The binder covers a surface of peptidoglycan-associated lipoprotein where a helix lies beside a beta strand and the loop that follows it. The helix presents a small nonpolar patch among charged side chains, while the strand offers backbone groups for hydrogen bonding.

Target sequence: MRRKLATTVVVASAMALAACQSKAPDTLPPQPAGSTPPPDSAGPIPGSQADFLAQMSGRQVIYFDTDRYNIDSADIAALQAQAQWMQQYPNKRATIEGHSDERGTRDYNLALGERRANAAKNYLVSLGVDASRLSTVSYGKERPEALGSDESAWSRNRRAVTITID

The starting design is a minibinder of 83 residues: DEPELSISAADFGSDEAREEMERKLESFLEEYPDDVDAEDREELRASLERMFADMREDPDVDEMTRVLPFSGGKSVRVTMRRQ

This is the structural model for those sequences.
């Protein structure tokens, strides 16, 4: 049953659309001679972290409600896209970073970040990614994405981020 | 980029595991390139002890990694692994 859900054709269809988006800069202007070429003049190297970020278009990050670490329906779509990419590059490893907003103790948030990263890892494993390719790390509240003591900042900080290893 | 500290133990409730944690912390502090004053050393020790306790309290967790802040923007990547 889970293998049927993990191998959903829908994920493959979404990845095809994402692949088209990853080639968006095919009309870049010429670069001046004598300077270092820009990182994107020919597009990201297939299978690199830059390629992952380009194809994910933000889906390398999943978000959580306050004090929660469960995977919701929006997270499932993002994690399916991540798993599809990792199946295309079966030798790639990734680290999943867990993060929290500023509220609560340092140690509480370290544990919460850890649970968020593990929830994301466990879901990718259920989609067929070998567990040995995935590691987790918690930053707790120490690496905020957004600064501010309000919900707009907090919602951006309650996250898990997948980073592939070149 | 961050310096790393690893602790492996079969039983995170044992005196042997606690002694290993202490040896690893002492070795890390000896090799750390900047001066680490007594307050910063105690802050890191306290964070390690809380992580150690979490490993002891959840025996189904085989490996845990946290980036522990300990002073002035310094941090260490700590991995604890159950053997």
């Amino acid at each position: 049953m889970r293998r049927k859900l993990a191998t959903t054709v829908v994920v493959a269809s979404a990845m095809a659309l994402a692949a088209c988006q990853s080639k968006a800069p095919d009309t870049l202007p010429p670069q001046p001679a004598g300077s270092t070429p820009p990182p994107d003049s020919a597009g990201p190297i297939p299978g690199s972290q830059a390629d992952f970020l380009a194809q994910m278009s933000g889906r390398q990050v999943i978000y959580f409600d306050t004090d929660r670490y469960n995977i919701d329906s929006a997270d499932i779509a993002a994690l399916q896209a991540q798993a599809q990419w990792m199946q295309q590059y079966p030798n790639k490893r990734a680290t999943i970073e867990g993060h929290s907003d500023e509220r609560g103790t340092r140690d509480y948030n370290l544990a919460l970040g850890e649970r968020r990263a593990n929830a994301a890892k466990n879901y990718l494993v259920s989609l067929g990614v070998d567990a040995s390719r995935l590691s987790t790390v918690s930053y707790g509240k120490e690496r905020p994405e957004a600064l501010g003591s309000d919900e707009s900042a907090w919602s951006r900080n309650r996250r898990a981020v997948t980073i592939t290893i070149d | 980029d961050e310096p790393e500290l690893s602790i492996s133990a079969a039983d995170f409730g044992s005196d042997e595991a606690r002694e290993e944690m202490e040896r690893k912390l002492e070795s890390f502090l000896e090799e750390y390139p900047d001066d680490v004053d007594a307050e910063d050393r105690e802050e890191l020790r306290a964070s390690l002890e809380r992580m150690f306790a979490d490993m002891r309290e959840d025996p189904d967790v085989d490996e845990m990694t946290r980036v522990l802040p300990f002073s002035g923007g310094k941090s260490v990547r700590v991995t604890m692994r159950r053997q």

Nothing here is measured at the bench: both structures and outcomes are computed predictions. Each step makes one replacement in the working design, meaning the best variant so far, and is compared with it.

## Step 1: Val67 to Pro

Val67, in the binder's second strand, makes a backbone hydrogen bond with target Ser138 and rests against target Tyr139. With proline here, predicted affinity falls sharply. The variant has no reliable placement on the target. Proline lacks an amide hydrogen and restricts the backbone, so it probably disrupts a closely fitted pairing of strands.

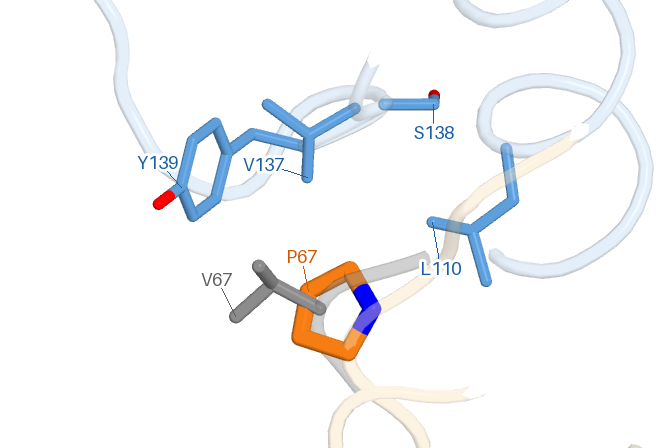
Val67 to Pro, with the old side chain in gray, the new one in orange, and target Leu110, Val137, Ser138 and Tyr139 in blue. Here and below, any dashes link polar atoms that lie close in one sampled model; only those that persist from model to model count as bonds in the text.

## Step 2: Arg50 to Trp

Arg50, on the binder's second helix, only grazes target Asp107. The tryptophan variant comes out far behind in the prediction, and its position on the target is uncertain. A likely reason is crowding: arginine can bend away from a tight space, whereas a rigid double ring cannot.

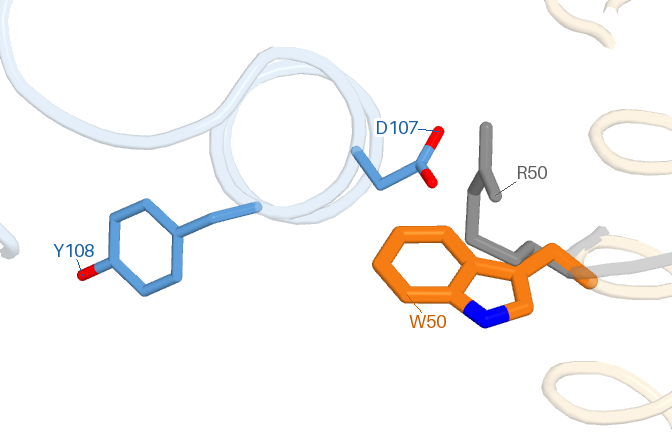
Arg50 to Trp, overlaid on the earlier design's pose, near target Asp107 and Tyr108.

## Step 3: Arg66 to Tyr

From the binder's second strand, Arg66 lies against target Leu110 and forms a salt bridge with target Glu114. Tyrosine leaves predicted affinity about level, and the working design keeps arginine. The ring contacts target Leu110, Glu114 and Ser138, which suggests that packing by a broad, flat group can make up for the lost charge pair.

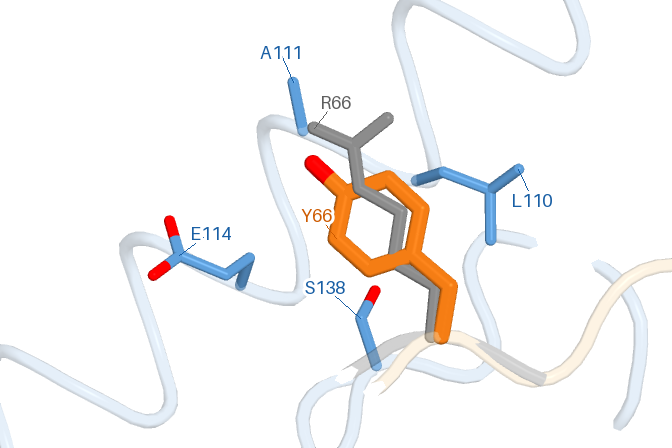
Arg66 to Tyr beside target Leu110, Ala111, Glu114 and Ser138.

## Step 4: Thr65 to Tyr

Binder Thr65 touches target Val137, and its backbone hydrogen bonds to that of target Ser138. Tyrosine is predicted to diminish binding greatly, and no dependable complex emerges. Threonine is compact and branches at its first side-chain carbon, a shape that favors strands. A large ring may not fit where the two strands meet.

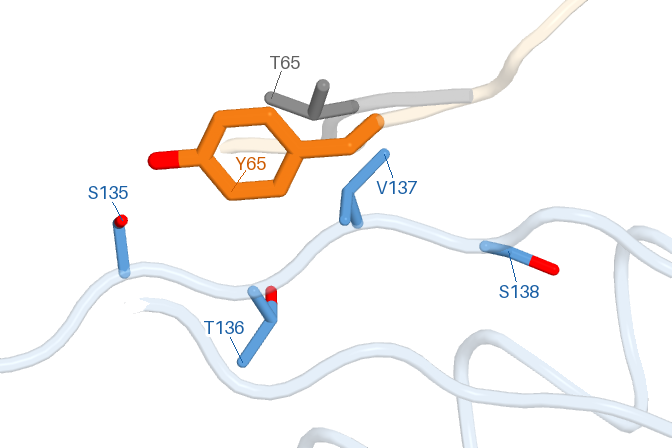
Thr65 to Tyr, overlaid on the earlier design's pose, along target Ser135 through Ser138.

## Step 5: Arg66 to Lys

Lysine preserves the positive charge with which binder Arg66 pairs to target Glu114, next to its contact with target Leu110. Predicted affinity falls steeply, leaving no trustworthy contacts to inspect. Charge alone appears insufficient. Lysine lacks the flat end that arginine and tyrosine share, and that shape may matter more.

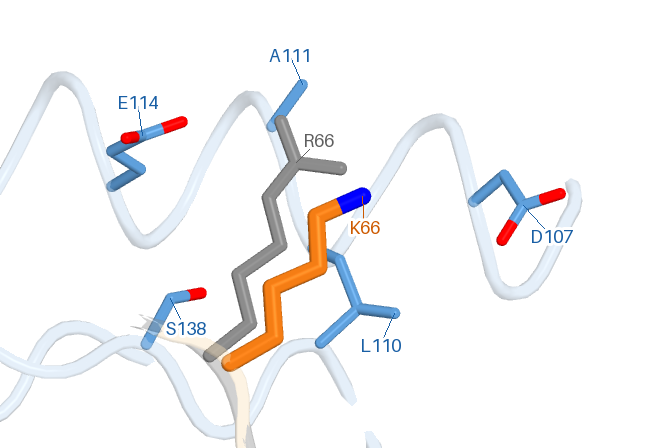
Arg66 to Lys, overlaid on the earlier design's pose, near target Asp107, Leu110, Ala111, Glu114 and Ser138.

## Step 6: Arg23 to Gln

Arg23 belongs to the binder's first helix and has no lasting contact with the target. The prediction is essentially unchanged by glutamine, which is not carried forward. The new side chain finds no steady partner either, so the charge here probably matters little to the interface.

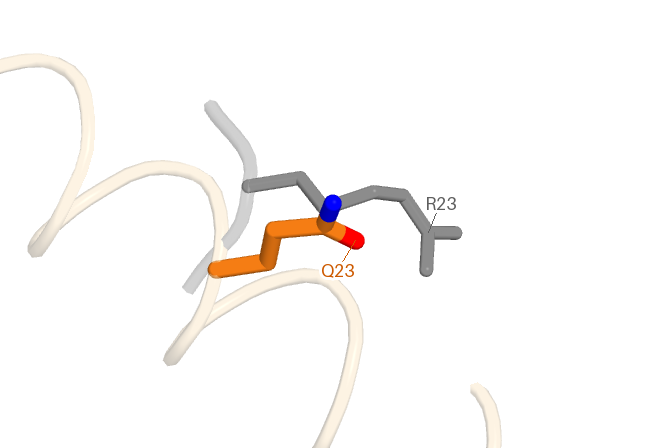
Arg23 to Gln, with no target residue near enough to be drawn.

## Step 7: Val67 to Ile

Isoleucine adds one carbon to binder Val67, which pairs with the backbone of target Ser138 and leans on target Tyr139. The variant comes out far behind in the prediction and cannot be placed with confidence. Isoleucine normally suits strands, so the likely problem is room. Together with the proline result, this suggests that the site needs both a regular strand backbone and a side chain of closely matched size.

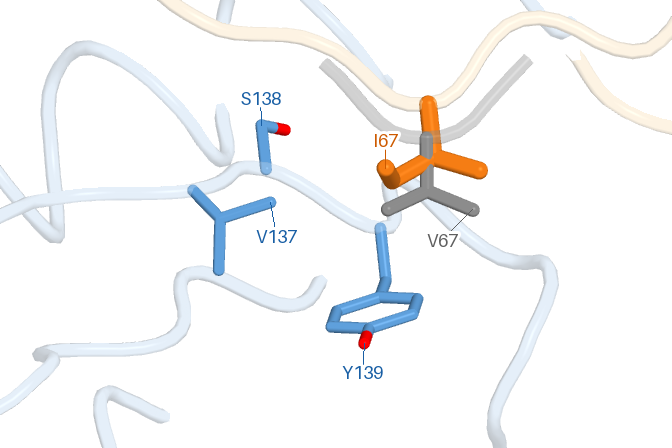
Val67 to Ile opposite target Val137, Ser138 and Tyr139.

## Step 8: Arg66 to Leu

This replacement puts a nonpolar side chain where binder Arg66 meets target Leu110 and Glu114. It is predicted to diminish binding severely, and the arrangement of the two proteins becomes uncertain. Leucine gives up the salt bridge and is probably too short to compensate by covering the surface that tyrosine reaches.

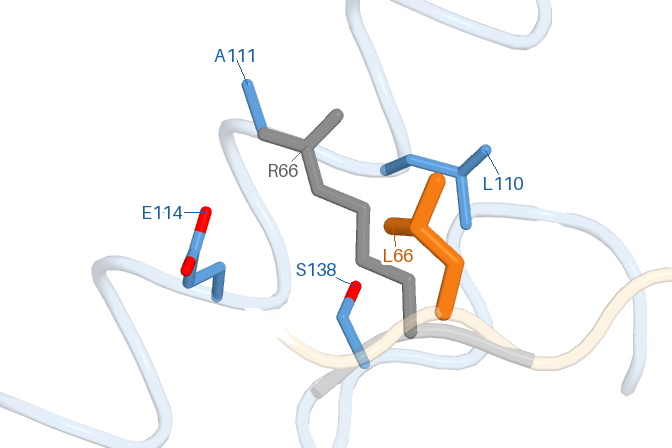
Arg66 to Leu, overlaid on the earlier design's pose, with target Leu110, Ala111, Glu114 and Ser138.

## Step 9: Glu2 to Asp

Glu2, in a loop at the start of the binder, forms a salt bridge with target Arg143. The shorter aspartate roughly ties in the prediction, so glutamate stays. The bridge survives, while elsewhere binder Asp54 comes close to the like charge of target Glu114. Either length of acid seems able to reach the arginine.

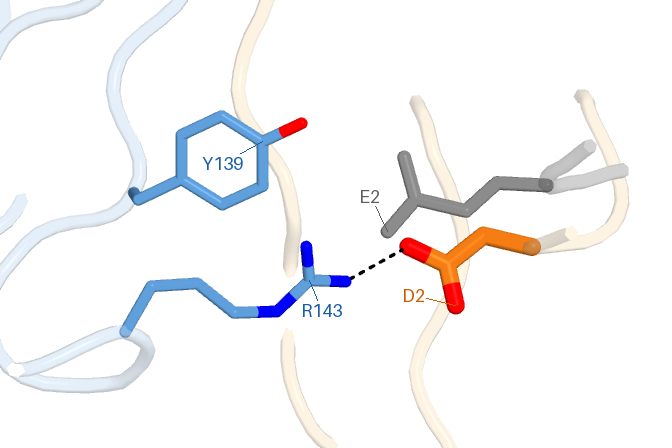
Glu2 to Asp near target Tyr139 and Arg143.

## Step 10: Thr65 to Arg

Arginine brings a long, charged side chain to the place where binder Thr65 sits against target Val137 and pairs with the backbone of target Ser138. Predicted affinity falls, though less than with tyrosine, and no reliable pose is found. Both replacements are larger than threonine and lack its early branch, so a compact strand-forming residue is probably preferred.

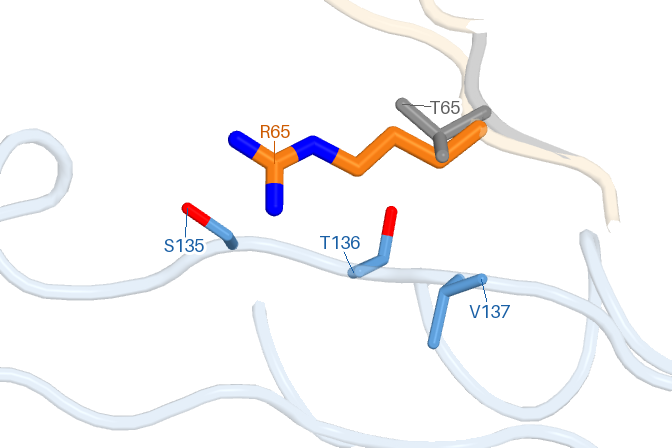
Thr65 to Arg alongside target Ser135, Thr136 and Val137.

## Step 11: Glu2 to Gln

Glutamine has nearly the shape of binder Glu2, the partner of target Arg143, but is neutral. This variant comes out behind in the prediction, without a well-defined position on the target. Since aspartate is tolerated, the comparison points to negative charge as the useful property here.

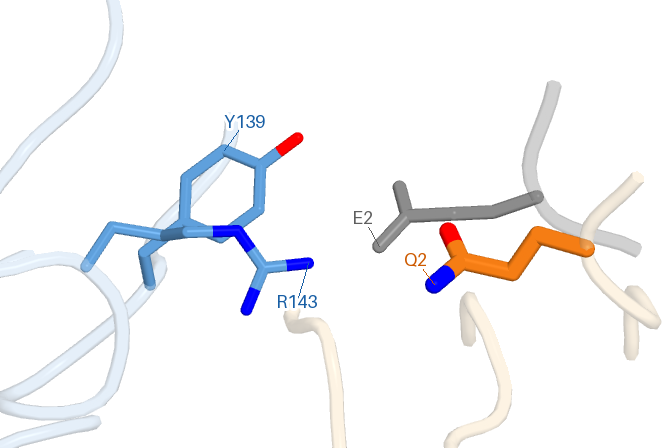
Glu2 to Gln near target Tyr139 and Arg143.

## Step 12: Leu68 to Ala

Leu68 extends from the binder's second strand to meet target Leu110. Trimming it to alanine makes predicted affinity fall a long way, and the modelled complex is no longer dependable. A methyl group probably cannot reach the target leucine, so the benefit of burying two nonpolar side chains together is lost.

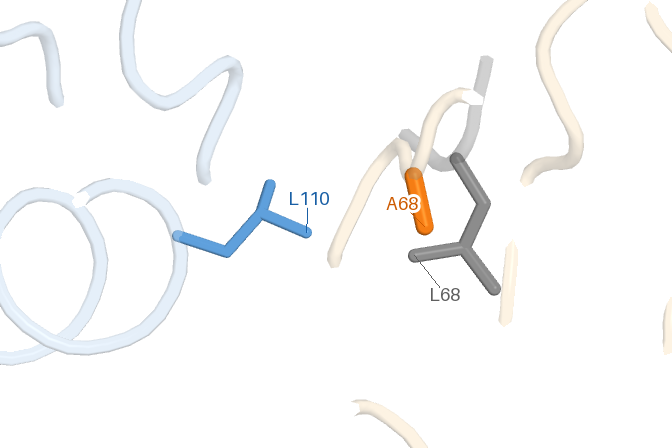
Leu68 to Ala facing target Leu110.

## Step 13: Arg50 to Ala

Alanine removes most of binder Arg50, which just brushes target Asp107. The replacement is predicted to boost binding and enters the working design. Ala50 sits directly against Asp107. Alanine favors helices, and its small size may let the binder and target helices settle together, a reading that also fits the result with bulky tryptophan.

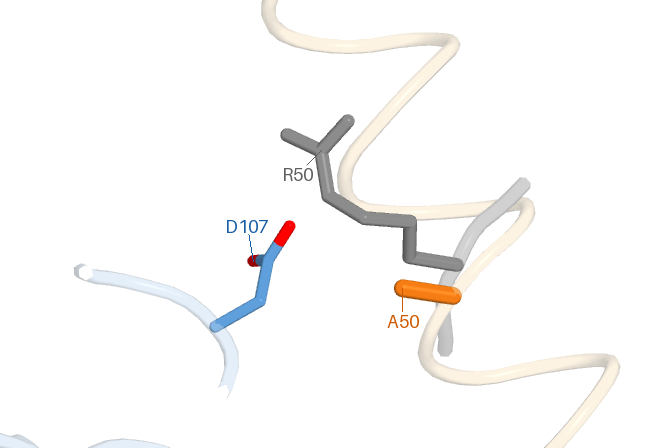
Arg50 to Ala next to target Asp107.

## Step 14: Pro69 to Thr

Pro69, further along the binder's second strand, nestles against target Arg106 and Glu142. Threonine comes out behind in the prediction, and proline is retained. Thr69 makes hydrogen bonds involving backbone with both target residues, plus another to Glu142. Elsewhere, binder Arg66 gains a salt bridge to target Asp107 but loses the contact it now has with target Ala111. Binder Ala50 no longer packs against Asp107, and binder Asp54 approaches the like charge of target Glu114. The added polar bonds apparently do not repay the lost packing and possible repulsion.

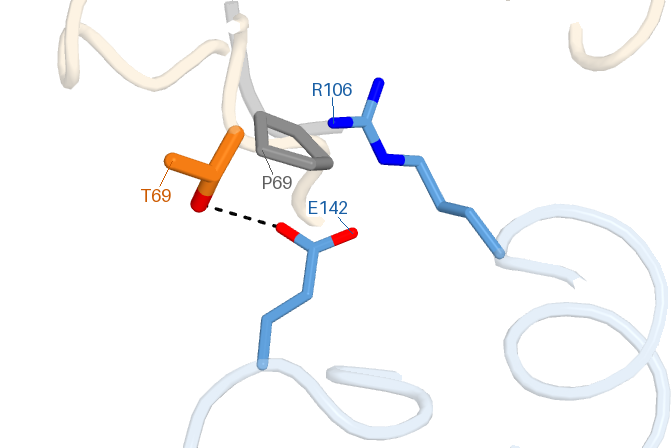
Pro69 to Thr with target Arg106 and Glu142.

## Step 15: Arg66 to Trp

In the working design, binder Arg66 touches target Leu110 and Ala111 and pairs with target Glu114. With tryptophan, predicted affinity rises sharply, and the replacement is kept alongside Ala50. Trp66 spreads across target Leu110, Ala111, Glu114 and Ser138, and binder Asp54 gains a salt bridge to target Arg115. The whole series at this position suggests a preference for a broad, flat surface: lysine and leucine have none, arginine and tyrosine have some, and tryptophan has the most.

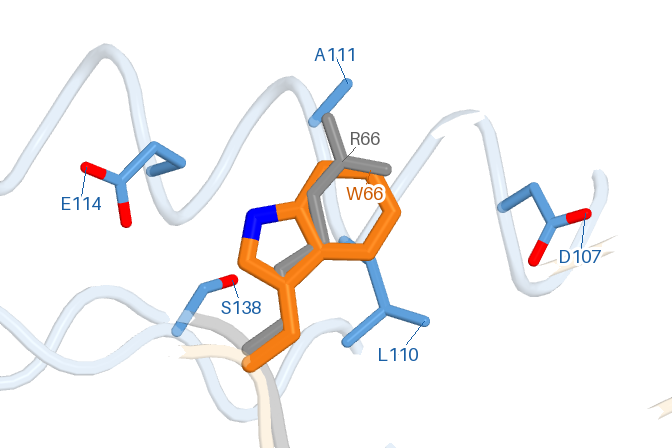
Arg66 to Trp among target Asp107, Leu110, Ala111, Glu114 and Ser138.

## Step 16: Asp54 to Ser

Asp54, on the binder's second helix, now holds a salt bridge with target Arg115. The small, neutral serine comes out ahead in the prediction and joins the working design. Ser54 makes only glancing contact with target Ala111, while binder Glu57 takes up a bridge to Arg115. The gain may come from keeping that arginine paired while removing an acid that, in some earlier variants, lies close to target Glu114.

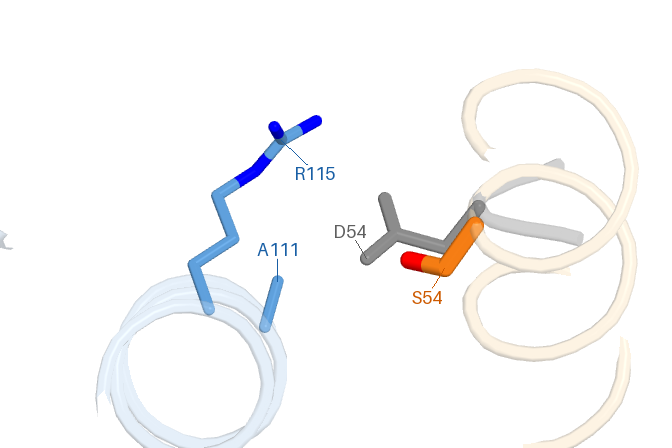
Asp54 to Ser near target Ala111 and Arg115.

## Step 17: Ser47 to Asn

Ser47, on the same binder helix, hydrogen bonds to target Asp107. Asparagine is predicted to diminish binding, so serine remains. Asn47 lies against target Leu110 instead. This probably trades a well-placed hydrogen bond for a poor match between a polar amide and a nonpolar surface.

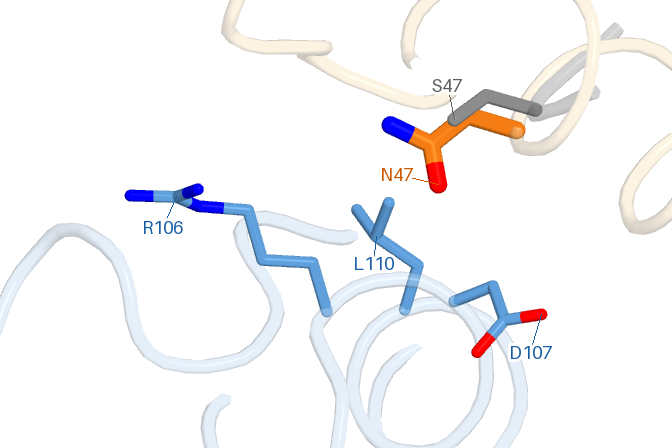
Ser47 to Asn beside target Arg106, Asp107 and Leu110.

## Step 18: Met64 to Glu

Met64, in the binder's second strand, rests on target Glu114. Predicted affinity falls heavily with glutamate, and the working design keeps methionine. Glu64 still touches Glu114, bringing two negative charges together, and binder Trp66 loses its contact with target Ser138. Repulsion is the likely cause, perhaps compounded by the disturbed packing of the ring.

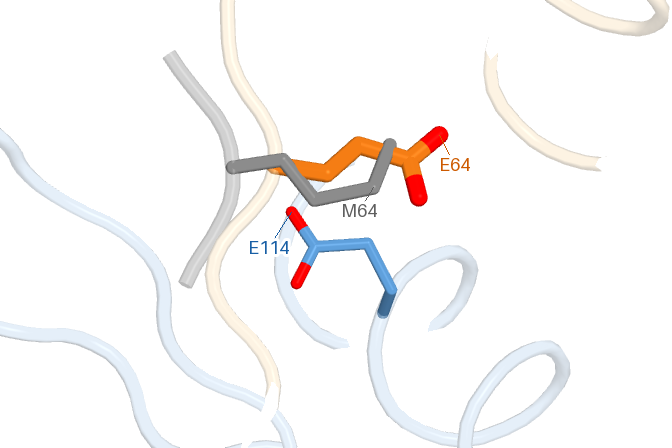
Met64 to Glu against target Glu114.

## The resulting design and its interface

The best design in the series carries Arg50 to Ala, Asp54 to Ser and Arg66 to Trp, and it comes out far ahead of the start in the prediction. Its interface is modelled with confidence.

Its sequence: DEPELSISAADFGSDEAREEMERKLESFLEEYPDDVDAEDREELRASLEAMFASMREDPDVDEMTWVLPFSGGKSVRVTMRRQ

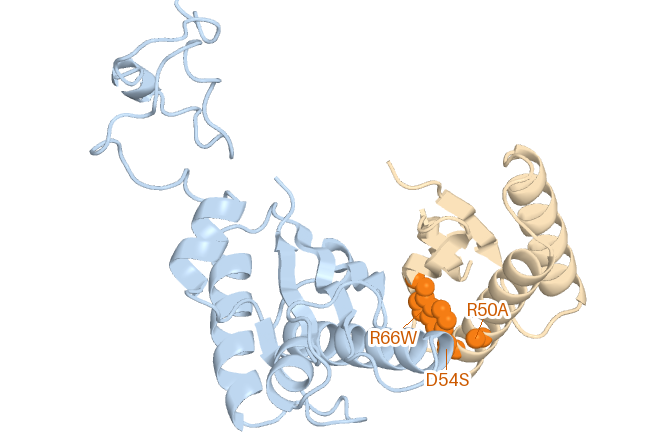
The whole final complex, with the target in pale blue, the binder in pale orange, and the changed side chains Ala50, Ser54 and Trp66 as orange spheres.

The predictions favor a binder that pairs a strand with the target's strand and covers the nonpolar patch on the neighboring helix. Binder Thr65 and Val67 hydrogen bond to the backbone of target Ser138 and do best as compact, branched residues. Larger side chains at either position, and proline at 67, are disfavored. Binder position 66 favors a large aromatic ring over target Leu110, Ala111, Glu114 and Ser138, with lysine and leucine faring poorly. Around it, the favored packing comes from an uncharged Met64, a full-sized Leu68 and Pro69.

On the binder's second helix, the predictions favor small side chains facing the target: Ser47 to hydrogen bond with target Asp107, Ala50 to pack against it, and a neutral Ser54. Added bulk at 47 or 50 is best avoided.

Acids suit the places where the target offers arginines. In the final model, binder Glu2 meets target Arg143, binder Glu43 meets target Arg106, and binder Glu57 and Asp58 meet target Arg115, although only the first of these pairs is tested directly. Binder Arg77, also untested, adds a hydrogen bond to target Tyr139. Beside target Glu114, by contrast, the predictions favor neutral packing and disfavor another negative charge.